Nanobody changes against a Pseudomonas DUF7661 domain-containing protein

Target, possibly a single domain of the protein: MMIYDVFGKLLGVRKAGEHWQVFRVDTGEGKHSRMHEVVIPDFVTEGEIAAWLDDIYHESARGPHREVKRLQ

Starting nanobody, numbered sequentially along the chain: QVQLQESGGGLVQPGSSLRLSCAASGFSFEYKYMHWVRQAPGKGPEWVSSIGIRGRFINYATSVKGRFSISRDNPSKTLYLQMNSLRPEDSAVYYCARDKGRSGSTDLDYLEYRGQGTQVTVSS

Modelled complex:
Amino acid sequence: MMIYDVFGKLLGVRKAGEHWQVFRVDTGEGKHSRMHEVVIPDFVTEGEIAAWLDDIYHESARGPHREVKRLQ
Amino acid sequence: QVQLQESGGGLVQPGSSLRLSCAASGFSFEYKYMHWVRQAPGKGPEWVSSIGIRGRFINYATSVKGRFSISRDNPSKTLYLQMNSLRPEDSAVYYCARDKGRSGSTDLDYLEYRGQGTQVTVSS
């Protein structure tokens, strides 16, 4: 599962078949939960996911968290 | 109050062009993916096109790809649809839609389109 720092929050992304699945990752409990309301379109490539998440969450950008970064 | 007001429709001949506009107010337009949806009489709604907040991640329904062009102007809170090479099957009421969530999805369940729409009729 790919992990992204989305303006200070951790999101996980994995490919299931031809579709993307997005998860909220809780660092305190080591849990992740499916975020069904976040739907990455199938045409978005793996290399574009960070930019897509930046667009979707852009209004949350603040302070030292000025861009979405892939962590793994 | 969220308002979406579509304009630019009309009655045109096949092969003609039209440019639709959507004036948005009552929400942060610049932070929302925006979409066009159309509905022909007696048919269900059909997703047409989407555009991301910075004009990236543009997508089209296969039936309009290569003929329609979506764009946006964030300072004026306006969404556009340039429709070229119009066909009779493009006849519908066209609605602009904002994304309900944090999604660029083509799934109509995630779209809000509550303007009056603008009628496009392609006929001789």

Every structure and effect on binding described here comes from computation, not from experiment.

1. What does I53P in the binder's CDR2 do? Prediction: It greatly stabilizes the modelled complex. Isoleucine lies against target D55, whereas proline rests on the neighbouring I56. Binder Y31 and Y33 gain packing on target H58 and W52, although binder R54 and F57 give up contacts. The rigid ring may shape the loop to fit this helix. This design becomes the incumbent.

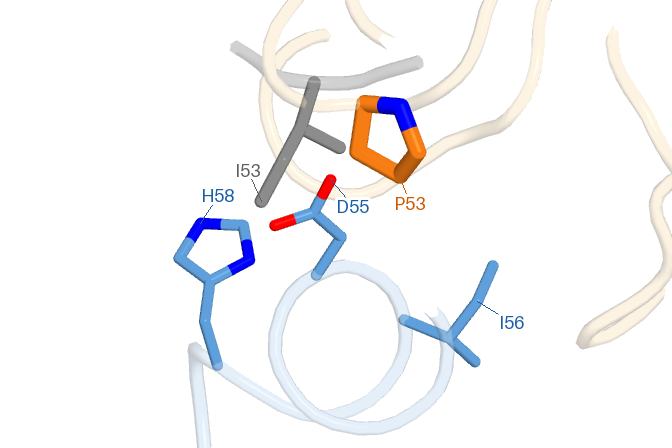
I53P beside target D55, I56 and H58, with the old side chain gray, the new one orange and target residues blue. Each close-up shows one of several predicted models, with close polar atoms joined by dashes; the text counts only contacts that most of the models share.

2. Does removing a CDR1 charge with E30Q matter? Prediction: Computed affinity is essentially unchanged. The glutamate only grazes target H58, and glutamine makes no lasting contact, as suits a peripheral position. Target H58 trades packing with binder Y31 for a hydrogen bond with binder R54. The incumbent stays.

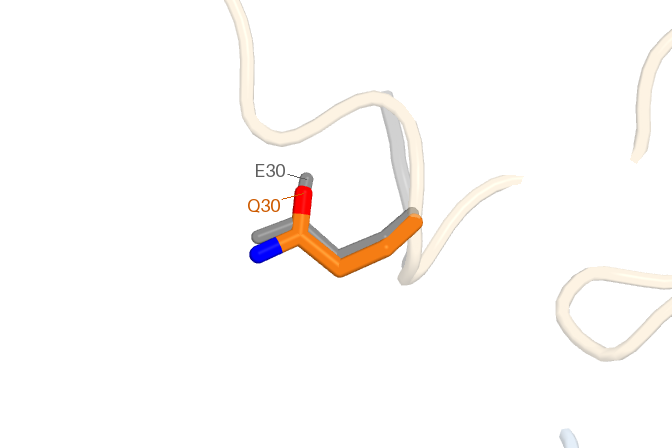
E30Q, with no target residue near enough to draw.

3. How do P53A and R54K in CDR2 fare with R102H in CDR3? Prediction: Expected affinity is far lower, and no reliable binding pose emerges. In the incumbent, R54 forms salt bridges with target D54 and D55, and R102 with target E59. Histidine, shorter and mostly neutral, probably cannot keep the latter, though any of the changes could be responsible.

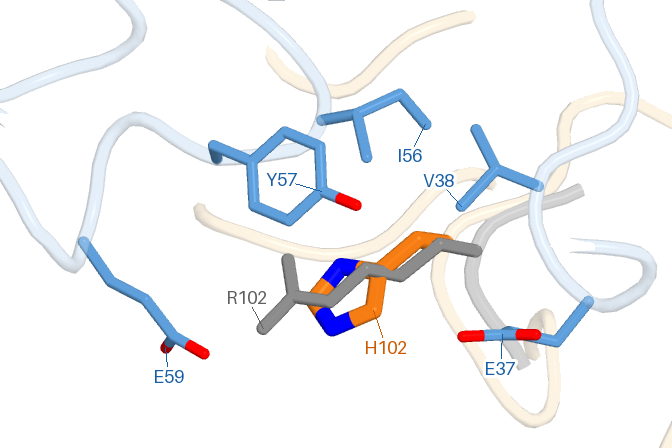
R102H with target E37, V38, I56, Y57 and E59.

4. What about Y33F in CDR1 with G104Y and S105D in CDR3? Prediction: The trio is predicted to destabilize the complex. Lacking a hydroxyl, binder F33 loses the hydrogen bond to target W52. Binder Y104 reaches target P41, F43 and W52 but forfeits glycine's backbone hydrogen bond with target V39, from which D105 also withdraws. The added aromatic packing apparently cannot repay these losses.

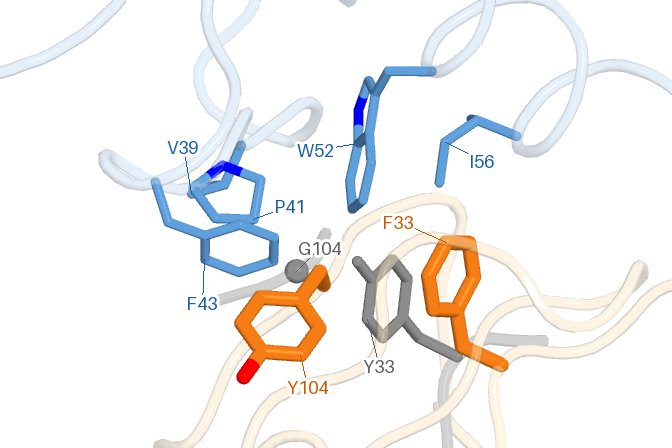
G104Y and Y33F among target V39, P41, F43, W52 and I56.

5. What follows from P53S and R54K in CDR2 plus T106Y in CDR3? Prediction: Modelled affinity falls steeply, and the binder cannot be placed with confidence. Binder T106 has no steady contact to lose, so suspicion falls on replacing the proline against target I56 and the arginine beside target D54 and D55. The bulky tyrosine could also interfere.

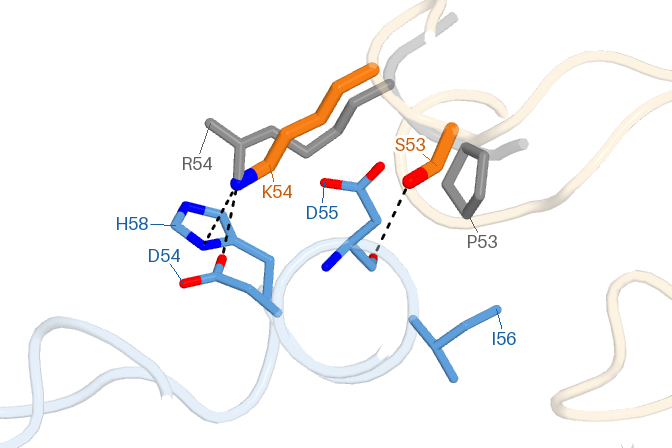
R54K and P53S near target D54, D55, I56 and H58.

6. And P53L with I58M, both in CDR2? Prediction: The pair is expected to destabilize the complex severely, leaving its geometry uncertain. Binder I58 only brushes target F43, making the loss of P53 against target I56 the likelier cause. Leucine is hydrophobic too, but does not restrain the backbone.

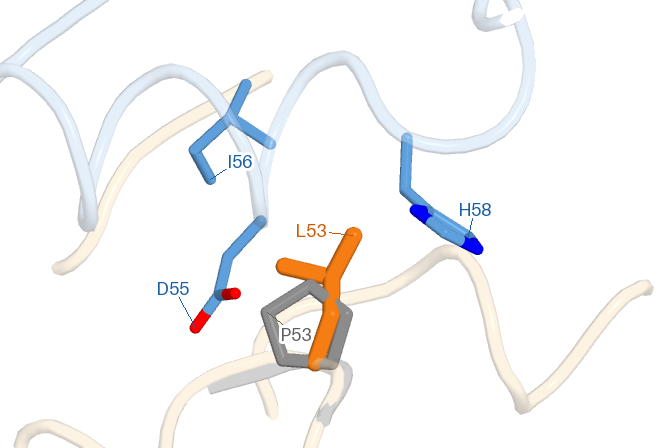
P53L beside target D55, I56 and H58.

7. What happens with R56S in CDR2 and G104V in CDR3? Prediction: Computed affinity is much lower, with no trustworthy pose. Serine cannot reproduce the arginine's salt bridge to target D55, and branched valine may crowd the backbone pairing with target V39. Their effects cannot be separated.

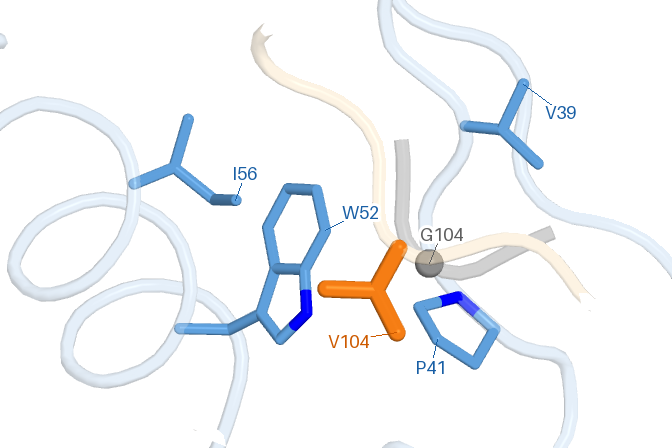
G104V with target V39, P41, W52 and I56.

8. Do T106S and D109G in CDR3 make a difference? Prediction: Together they are predicted to stabilize the complex. Neither position steadily touches the target before or after, but binder R102 gains packing on target V38. The smaller residues may let the loop settle differently. Both changes join the incumbent.

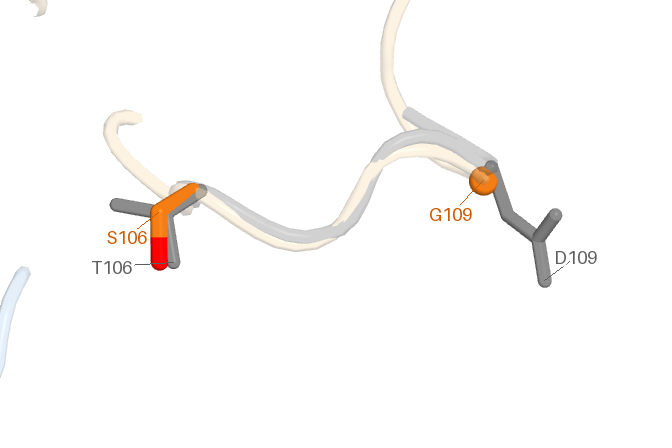
T106S and D109G, with no target residue close enough to show.

9. How does CDR3 respond to K100S and E112D? Prediction: Expected affinity is lower. One change removes a positive charge and the other shortens an acidic side chain, yet neither old nor new residues hold onto the target. The contacts do not explain this result.

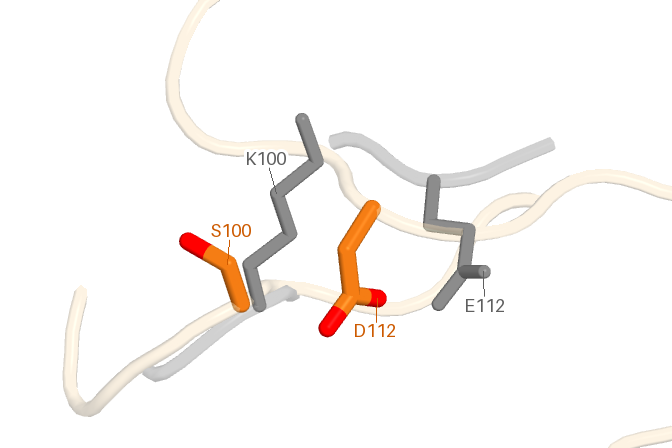
K100S and E112D, with no target residue within drawing range.

10. What if P53I restores the original CDR2 residue? Prediction: The reversal strongly destabilizes the modelled complex. Isoleucine leaves target I56 for D55 and H58, binder R54 stops packing on target D55, and binder G104 loses its backbone bond with target V39. Position 53 thus seems to influence how both loops sit.

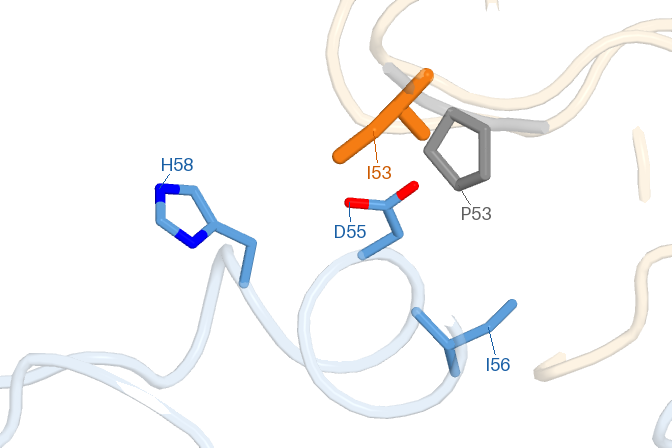
P53I beside target D55, I56 and H58.

11. Where do Y31A in CDR1 and R102I in CDR3 lead? Prediction: Computed affinity drops sharply. Alanine loses the tyrosine's packing on target E59. Isoleucine still touches target V38, I56 and Y57, but lacks arginine's salt bridge to E59 and its hydrogen bonds with the backbone of E37, V39 and I56. Hydrophobic contact alone appears insufficient, although Y31A may share the blame.

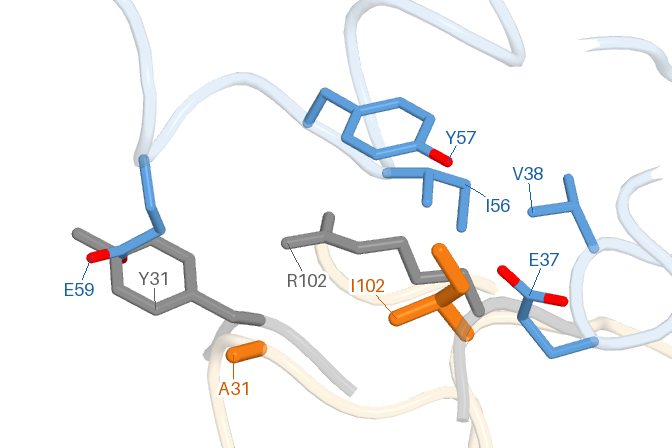
R102I and Y31A with target E37, V38, I56, Y57 and E59.

12. What comes of G52S in CDR2 with D99N and E112D in CDR3? Prediction: Modelled affinity is higher. Serine adds a hydrogen bond to target D55, while the CDR3 positions remain out of steady contact. Binder R54 and R56 exchange their salt bridges to target D55 for backbone hydrogen bonds, and R56 now pairs with target D54. This network plausibly helps, though serine is not tested alone. All three changes enter the incumbent.

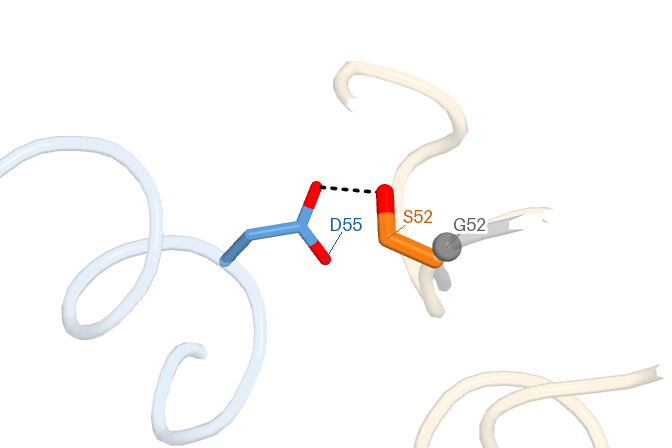
G52S next to target D55.

13. How do F57I in CDR2 and G104A in CDR3 perform? Prediction: They are predicted to destabilize the complex greatly, and no dependable pose results. The phenylalanine ring spans target F43, V44, E48, A51 and W52, a surface isoleucine probably cannot cover. Even alanine's methyl might also disturb the backbone pairing with target V39.

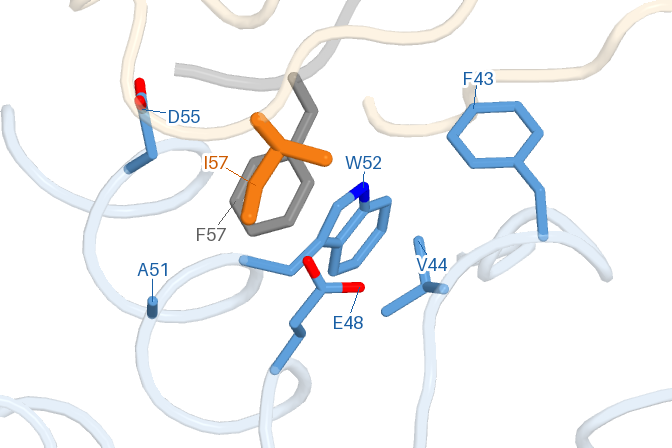
F57I among target F43, V44, E48, A51, W52 and D55.

14. What does S105M in CDR3 do alone? Prediction: Expected affinity is far lower. Serine and methionine both lie against target V39, so the contacts offer no clear explanation. The longer side chain may fit this loop poorly.

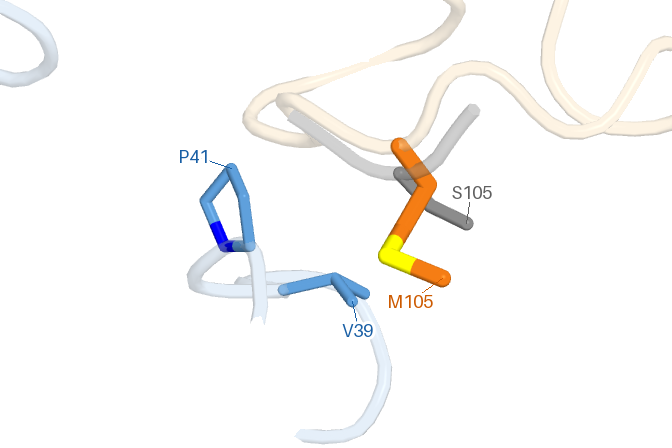
S105M near target V39 and P41.

15. What is the effect of R54A with F57Y in CDR2? Prediction: The modelled complex is much less stable. Alanine keeps the backbone bond to target D55 but loses the salt bridge to D54. Tyrosine gains hydrogen bonds to the backbone of target E48 and W52 while leaving F43 and V44. Binder R102 and S105 also lose contact with target V39. The new bonds apparently do not offset the lost charge and packing.

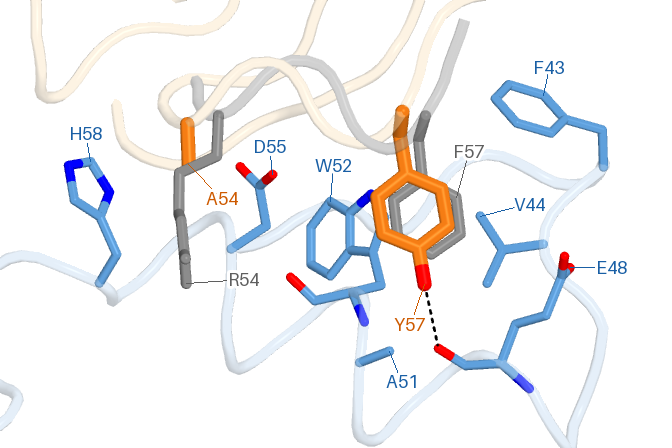
F57Y and R54A with target F43, V44, E48, W52, D55 and H58.

16. And S52R in CDR2? Prediction: Computed affinity is far lower, and the binder's placement becomes uncertain. Although its charge complements target D55, arginine is probably too large for the space where serine makes its hydrogen bond.

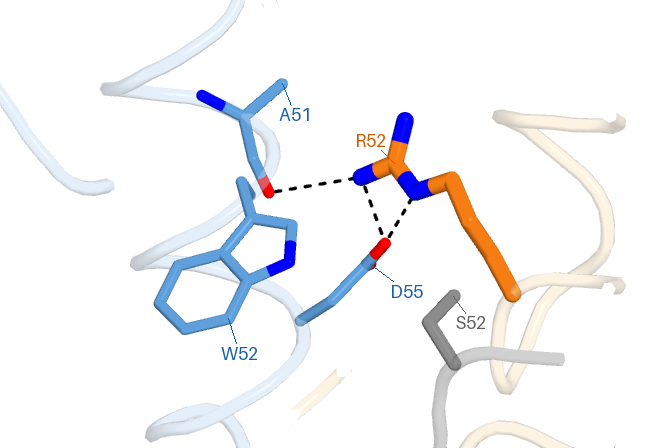
S52R near target A51, W52 and D55.

Design 12 is the best overall, carrying G52S, I53P, D99N, T106S, D109G and E112D. Its predicted affinity is far higher than the starting nanobody's, and its interface is modelled with moderate confidence.

Final nanobody: QVQLQESGGGLVQPGSSLRLSCAASGFSFEYKYMHWVRQAPGKGPEWVSSISPRGRFINYATSVKGRFSISRDNPSKTLYLQMNSLRPEDSAVYYCARNKGRSGSSDLGYLDYRGQGTQVTVSS

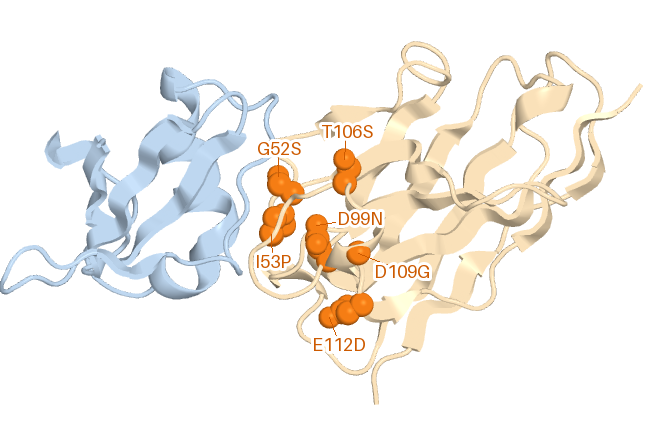
The final complex, with the target pale blue, the binder pale orange and side chains that differ from the start as orange spheres.

What does this target want from a binder? The predictions favor a CDR2 fitted to the target's helical residues D54 to H58. Proline at binder position 53, against target I56, has the clearest support. Around it, they favor a small hydrogen-bonding serine at 52, arginines at 54 and 56 facing the acidic pair, and phenylalanine at 57 across the largely hydrophobic patch around target F43 and W52. In CDR1, Y31 supplies packing and Y33 a hydrogen bond to target W52.

In CDR3, the predictions favor R102, which reaches target E59 and pairs with the target's backbone, and small G104 and S105 beside target V39. They disfavor isoleucine at binder position 53, arginine at 52 and methionine at 105. Designs that replace the interface arginines, aromatics or G104 also have lower predicted affinity, though that evidence comes only from combined changes.